# Designing a nanobody against an E2 ubiquitin-conjugating enzyme

A tryptophan near the end of a helix marks this site on the target, an E2 ubiquitin-conjugating enzyme. Beside it lie the face of a β-sheet and the chain's short tail. All structures and binding outcomes here are computed, and none has been tested by experiment.

Target sequence: SLLPVRKLQEDPPAGVSGAPSENNIMVWNAVIFGPEGTPFEDGTFKLIVEFTEEYPNKPPTVRFVSKMFHPNVYADGSICLDILQNRWSPTYDVSSILTSIQSLLDEPNPNSPANSQAAQLYQENKREYEKRVSAIVEQSWRDS

Starting nanobody (VHH): EVQLVESGGGLVQAGGSLRLSCVASGIDYPIIFMAWYRQPPGNERDWVATIFREKTFIADSVKGRFTVSRDNAKNTLYLQMNSLEPEDTATYYCWDILGDIWGQGTLVTVSS

Folding the sequences together gives this model.
């Protein structure tokens, strides 16, 4: 098996970054910055990425630590995203995982609702959806 | 090993200014995701500011008076505090969010 490499720290894609925990190189702290022009703009959303020795043959577990309001994110921060499940590829690295999650923020998948209230507002009341998202964006700046 | 050391605190009269520094050592990469917090005597830590790359976010209570900047060549995060008030009295801490590393803090006392 391969341990995670530090490539993300040397040349991170725009708007994402991550670093291994000081105490456990198999657990990474990560951030996804909310894309400009989206309701998530300026959010600094923290995640934890946990690898096993089966990586890259199996995906790591990835969850938000920051409070989220998104159709495809469960209350516990876990993420309903196919590349972390049945569409995993050993060619995906931490960078591609984080950028895929960043893209998900702007393109919710209606077929995989993890938060029914967020999914309903997204489809039926975009104004209220964006108000709720704006609140968690502001909260992300002060995660303690 | 990554370490953060704050400096620049001290006693200042109301209306005055201070600039705090947070120097990071043991880092081979630029500090891109950092925050300032403060802990008033006998109270919980309060968020002051966050910086991610070139973007800064400032708490409402200090907006317009405090600014955050970064010097990547020196691995240093700054907090410029202007128009200080007695309510700003606190120990100020910097936080490397991705590394989850806190500095030891620097005390700022604002007298009336």
């Amino acid at each position: 098996s391969l341990l995670p490499v530090r490539k993300l720290q040397e040349d991170p894609p725009a708007g994402v970054s991550g670093a291994p925990s000081e105490n456990n190189i198999m657990v990474w702290n990560a951030v996804i910055f909310g894309p400009e022009g989206t309701p998530f703009e300026d959010g600094t959303f923290k995640l934890i990425v946990e690898f096993t020795e089966e990586y890259p043959n199996k995906p790591p577990t990835v969850r938000f630590v920051s409070k989220m309001f998104h159709p495809n994110v469960y209350a516990d921060g876990s993420i309903c995203l196919d590349i972390l499940q049945n569409r995993w590829s050993p060619t995906y690295d931490v960078s591609s995982i984080l950028t895929s999650i960043q893209s998900l923020l702007d393109e919710p998948n209606p077929n995989s609702p993890a938060n029914s209230q967020a999914a309903q507002l997204y489809q039926e009341n975009k104004r209220e959806y964006e108000k709720r998202v704006s609140a968690i964006v502001e909260q992300s700046w002060r995660d303690s | 090993e990554v370490q953060l050391v704050e400096s620049g605190g001290g006693l200042v009269q109301a209306g005055g200014s201070l600039r705090l520094s947070c120097v990071a050592s043991g880092i081979d990469y630029p500090i891109i995701f950092m925050a300032w917090y403060r802990q008033p005597p006998g109270n919980e830590r309060d968020w002051v500011a966050t910086i991610f790359r070139e973007k800064t976010f400032i708490a409402d209570s200090v907006k317009g008076r405090f600014t955050v900047s970064r010097d990547n060549a020196k691995n240093t995060l700054y907090l410029q505090m202007n128009s200080l008030e007695p309510e700003d009295t606190a120990t100020y801490y910097c936080w490397d969010i991705l590394g989850d590393i806190w500095g030891q803090g620097t005390l700022v006392t604002v007298s009336s």

Numbering is sequential along each chain, not by an antibody scheme. Initially, the binder's Trp47 and Phe57 rest against that tryptophan, target Trp141, while its CDR loops cover the sheet.

## Trial 1

Where does the I101Y variant land in predicted binding relative to the starting design? On par.

In CDR3, binder Ile101 only grazes target Glu22, whereas the larger tyrosine packs against it. The added contact seems too peripheral to matter, and the starting design remains the current lead.

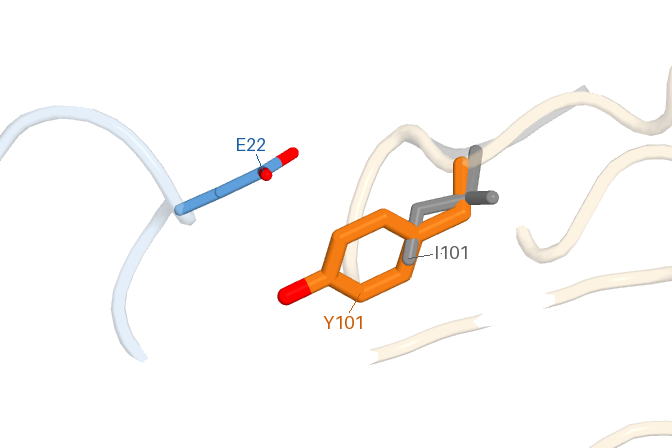
I101Y is shown beside target Glu22, with the old side chain gray, the new one orange and target residues blue. Here and below, any dashes link polar atoms that lie close in one sampled model; the description keeps to bonds found in a majority of the models.

## Trial 2

Is the modelled interaction with the target likely to be reinforced by K55Q? No, it is likely to be severely undermined.

Binder Lys55, in CDR2, lies against target Phe33 and forms a salt bridge with target Asp42. Glutamine keeps the packing but has no charge to offer the aspartate, which suggests that the salt bridge matters greatly. Lys55 stays.

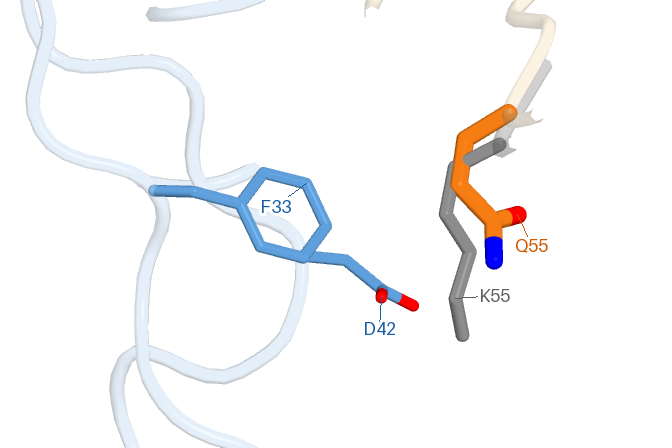
K55Q is shown with target Phe33 and Asp42.

## Trial 3

Is the computed effect of I32L/T50A on affinity enhancing, neutral or detrimental? Neutral.

In CDR1, Leu32 loses the faint contact Ile32 makes with target Ser17. In CDR2, Ala50 gives up threonine's hydrogen bond to the backbone of target Trp141 and just brushes target Ile25. The binder also adopts a different pose, so this does not show that the bond is dispensable in the original one. Neither replacement is kept.

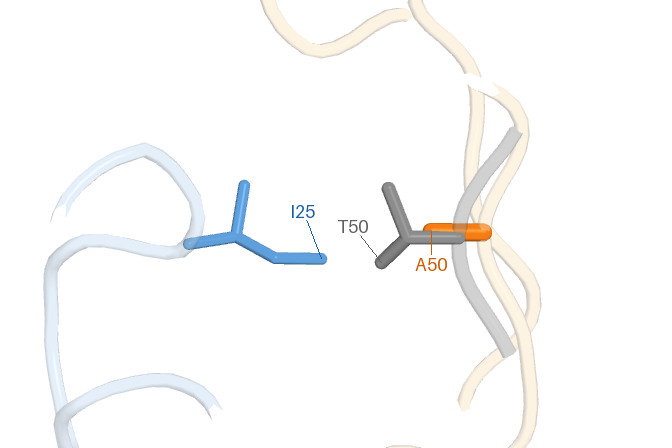
T50A is shown near target Ile25, with the old binder laid onto the new pose.

## Trial 4

Does the F52Y/F57K variant gain or lose predicted affinity? It loses a great deal.

In CDR2, Tyr52 adds a hydrogen bond to the backbone of target Gly15 but leaves target Val31. Lys57 forms a salt bridge with target Asp42 but lacks Phe57's contact with target Phe33. The polar gains apparently fail to repay the lost nonpolar packing, though this trial cannot separate the two replacements. Both are dropped.

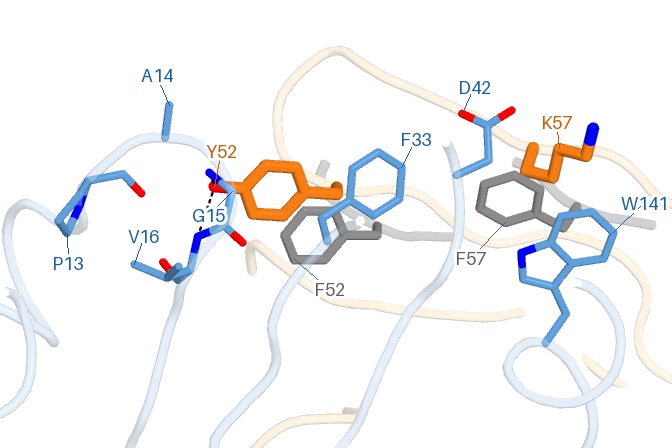
F52Y/F57K is shown with target residues including Gly15, Phe33, Asp42 and Trp141.

## Trial 5

Would you expect I32H to push the modelled affinity up or down? Down, sharply.

Binder Ile32 lightly touches target Ser17, and histidine makes equally faint contact with target Gln9 and Glu10. Binder Tyr29 even gains a hydrogen bond to target Gln9. The contacts do not explain the loss, and the current lead keeps Ile32.

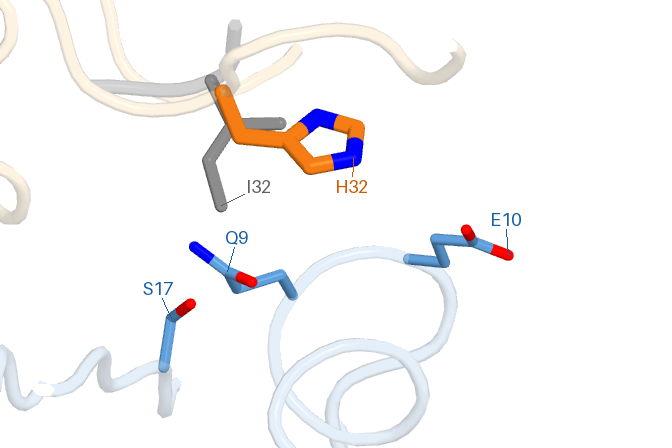
I32H is shown with target Gln9, Glu10 and Ser17.

## Trial 6

Where is the F52L/F57L variant predicted to land relative to the current lead? Far below it.

Binder Phe52 covers target Gly15, Val31 and Phe33, while binder Phe57 covers target Phe33, Asp42 and Trp141. With two leucines, the binder cannot be placed reliably. Leucine is hydrophobic but lacks a broad, flat ring, so shape may matter at one or both positions. The phenylalanines stay.

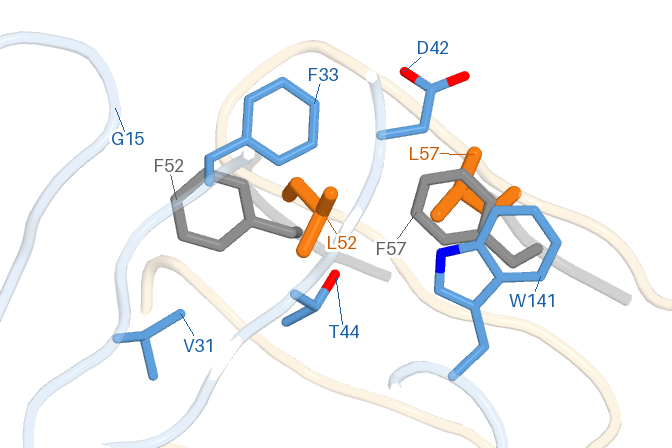
F52L/F57L is shown with target residues including Val31, Phe33 and Trp141.

## Trial 7

Is I32V/F57R likely to reinforce the modelled interaction? No, it likely weakens it greatly.

Binder Val32 grazes target Ser17 just as isoleucine does. Arg57 makes a salt bridge with target Asp42 but abandons target Phe33 and Trp141, and binder Trp47 and Thr50 lose their hydrogen bonds to the Trp141 backbone. Position 57 is the likelier cause, although it is not isolated. The pair is discarded.

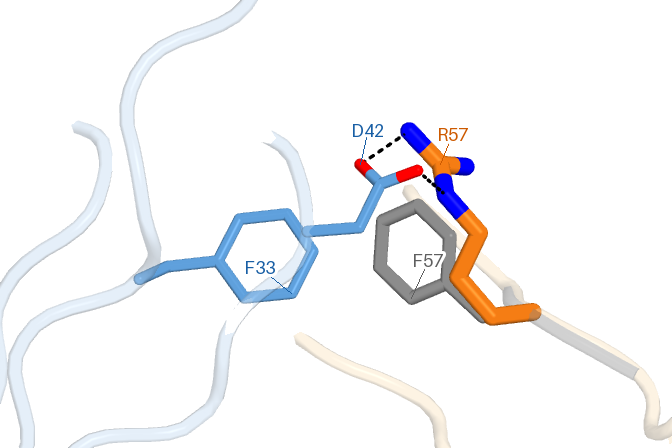
F57R is shown with target Phe33 and Asp42, with the old binder laid onto the new pose.

## Trial 8

How would you classify the predicted effect of F52L/I101V: enhancing, neutral or detrimental? Strongly detrimental.

The binder gives up the ring that lies on target Gly15, Val31 and Phe33, and no dependable pose emerges. Since binder Ile101 hardly reaches target Glu22 and tolerates tyrosine, suspicion falls mainly on Leu52. Neither replacement is carried forward.

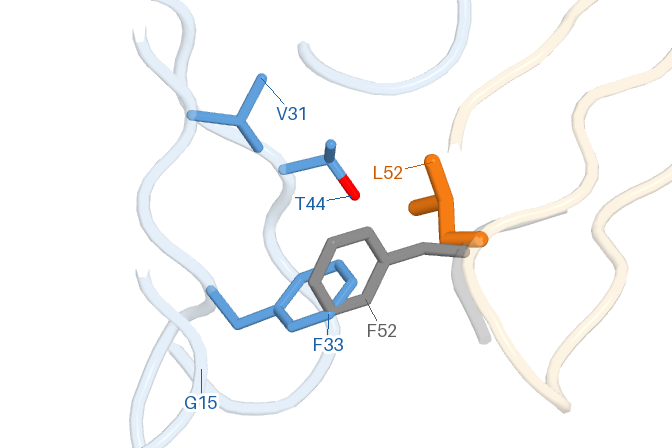
F52L is shown with target Gly15, Val31, Phe33 and Thr44.

## Trial 9

Is the F52L/R53I variant expected to gain or lose affinity? It is expected to lose heavily.

Binder Arg53 only skims target Pro12, whereas Phe52 is well seated on the sheet. The variant's placement is too uncertain to read new contacts. Leu52 is common to this loss and those of trials 6 and 8, which implicates it without testing it alone. The current lead is unchanged.

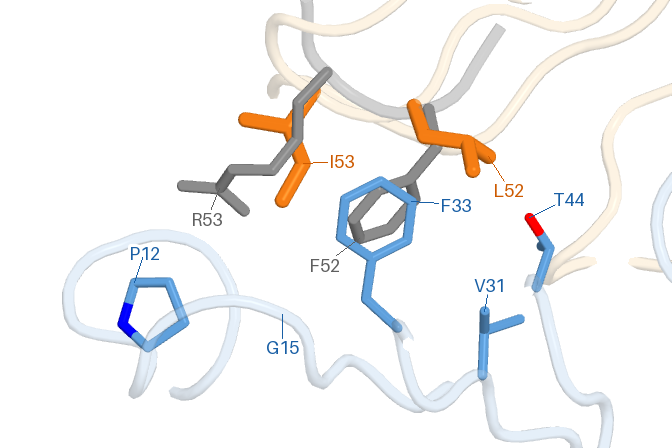
F52L/R53I is shown with target residues including Pro12, Val31 and Phe33.

## Trial 10

In your opinion, does F57Y push the computed affinity up or down? Down, by a wide margin.

Tyrosine adds only a hydroxyl to the binder ring that sits among target Phe33, Asp42 and Trp141, yet the model no longer settles on a convincing pose. The spot may be too tight for the hydroxyl, or may bury it without a partner. Phe57 is retained.

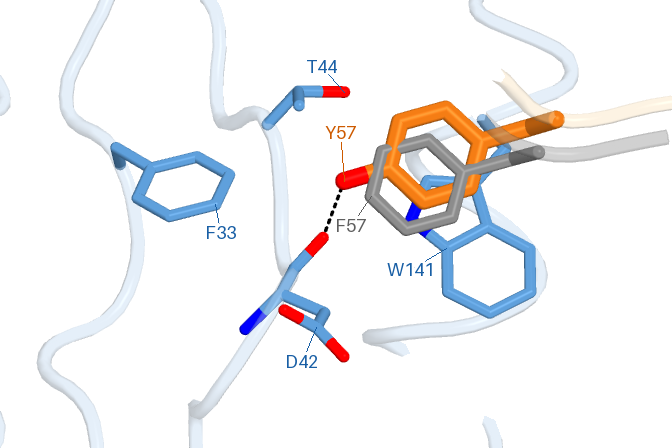
F57Y is shown with target Phe33, Asp42, Thr44 and Trp141.

## Trial 11

Where does the G99H/D100E variant land in predicted binding relative to the current lead? Above it.

In CDR3, Gly99 has no lasting contact, but His99 packs against target Ala19 and hydrogen-bonds to target Gln9. Asp100 scarcely reaches target Asn29, whereas Glu100, one carbon longer, rests on it and forms a salt bridge with target Lys46. Binder Tyr37 and Trp95 also engage target Ser144.

Greater reach plausibly explains the gain, though neither replacement can be credited alone. Both enter the current lead.

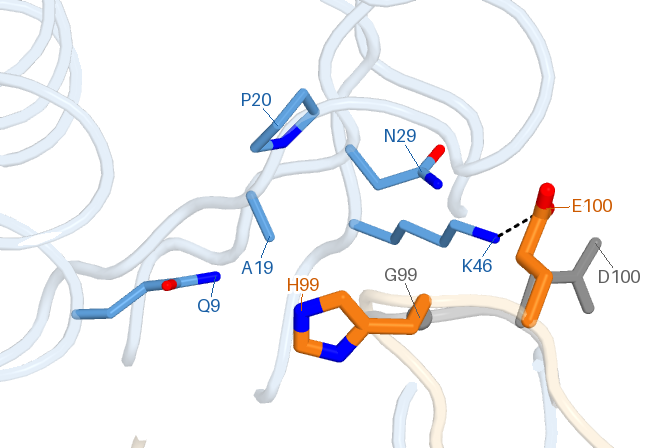
G99H/D100E is shown with target Gln9, Ala19, Pro20, Asn29 and Lys46.

## Trial 12

Is the predicted interaction likely to be reinforced by P30Y/I97L? No, it is likely to be badly undermined.

In CDR1, Pro30 brushes target Gln9 and Glu10, and Tyr30 brushes only Gln9. In CDR3, Leu97 leans on target Lys46 where Ile97 leans on Ser144, and binder Tyr37 loses its hydrogen bond to that serine. A looser hold on the tail or the loss of proline's rigidity could be responsible. Both replacements are set aside.

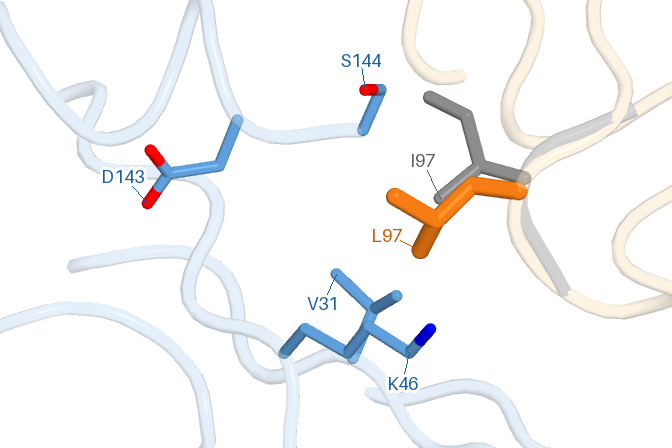
I97L is shown with target Val31, Lys46, Asp143 and Ser144.

## Trial 13

Is the effect of I97K on modelled affinity enhancing, neutral or detrimental? Enhancing.

Binder Ile97 simply packs against target Ser144. Lys97 hydrogen-bonds to the backbones of target Ser140, Trp141 and Asp143, while its own backbone bonds to target Lys46. The end of a helix exposes carbonyl oxygens and a partial negative charge, so lysine probably acts as a cap, which neither isoleucine nor leucine can do.

Nearby, binder Phe52 shifts from target Gly15 to Thr44. I97K joins G99H/D100E in the current lead.

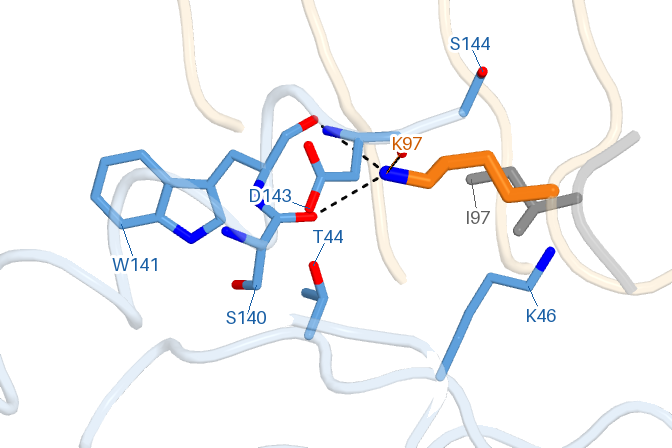
I97K is shown with target residues including Lys46, Ser140, Trp141 and Asp143.

## Trial 14

Does the F52W variant gain or lose affinity in the prediction? Neither; predicted affinity is about the same.

Binder Phe52 now rests on target Val31, Phe33 and Thr44. Tryptophan keeps the first two, leaves Thr44 and spreads over target Gly15, Val16 and Ser17. There seems to be room for a larger ring but little reward for it, so Phe52 stays.

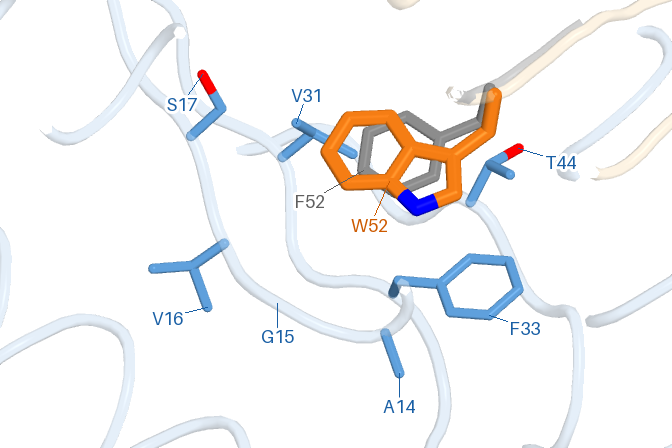
F52W is shown with target residues including Gly15, Val16, Ser17, Val31 and Phe33.

## Trial 15

Would you say F52Y pushes the predicted affinity up or down? Neither direction, it seems.

Binder Tyr52 preserves the packing on target Val31, Phe33 and Thr44 and adds a hydrogen bond to target Ser17, perhaps merely replacing one to water. This points to F57K as the problem in trial 4, although the surrounding design differs. The current lead stands.

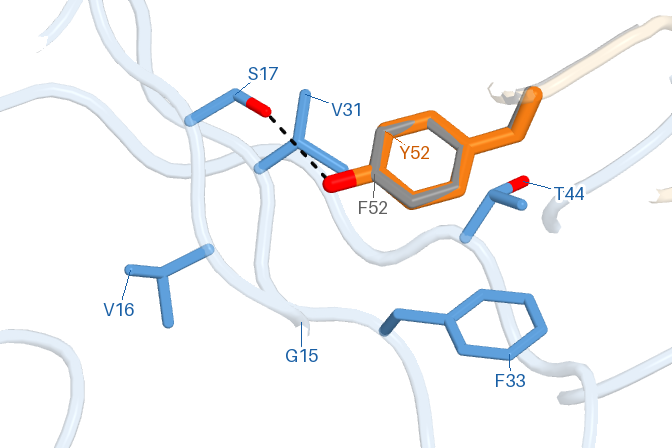
F52Y is shown with target residues including Ser17, Val31, Phe33 and Thr44.

## Trial 16

Where is the F52N variant computed to land relative to the current lead? Far below it.

Binder Asn52 still touches target Phe33 and hydrogen-bonds to target Thr44 and the Asp42 backbone. However, target Val31 loses its packing with both this position and the binder's own Phe33, and binder Lys55 slips off target Phe33. A small polar side chain appears unable to stand in for a ring on this nonpolar patch. It is not kept.

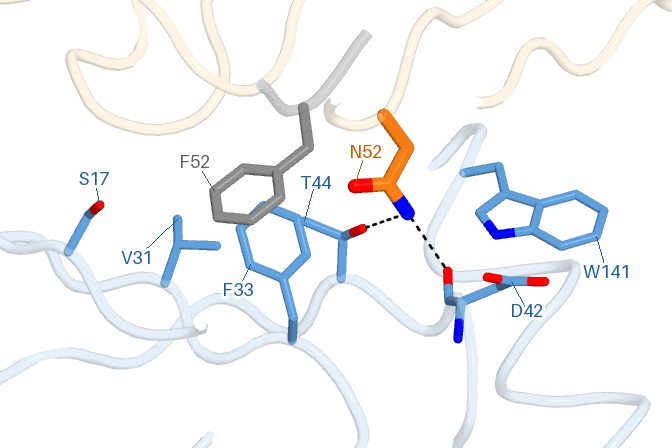
F52N is shown with target residues including Val31, Phe33, Asp42 and Thr44.

## What this target wants from a binder

The best design overall comes from trial 13 and carries I97K/G99H/D100E, all in CDR3. It is predicted to bind far better than the start, with a confidently modelled interface.

Final sequence: EVQLVESGGGLVQAGGSLRLSCVASGIDYPIIFMAWYRQPPGNERDWVATIFREKTFIADSVKGRFTVSRDNAKNTLYLQMNSLEPEDTATYYCWDKLHEIWGQGTLVTVSS

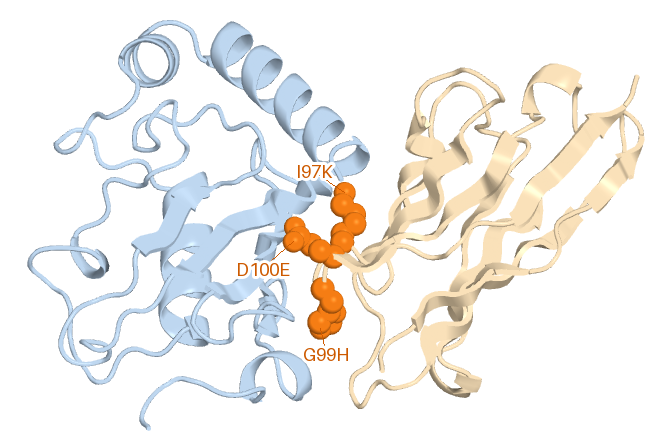
The final complex is shown with the target pale blue, the binder pale orange and the side chains that differ from the start as orange spheres.

The predictions favor aromatic packing around target Phe33, with a salt bridge beside it. Binder position 52 accepts phenylalanine, tyrosine or tryptophan, position 57 fares best as phenylalanine, and Lys55 supplies the positive charge for target Asp42.

In CDR3, they favor polar side chains with reach: Lys97 at the end of the target's helix, and the pair of His99 on target Ala19 and Glu100 opposite target Lys46. Binder Phe33 and Leu98 also cover the sheet, while Tyr37, Trp47 and Trp95 hold the helix end and tail, though no trial varies them.

The predictions argue against glutamine at binder position 55, histidine at 32, asparagine at 52 and tyrosine at 57. Leucine at 52, and leucine or a positive charge at 57, also look unfavorable, though they are seen only in paired replacements. On this target, new polar contacts appear most useful when they leave the aromatic packing intact.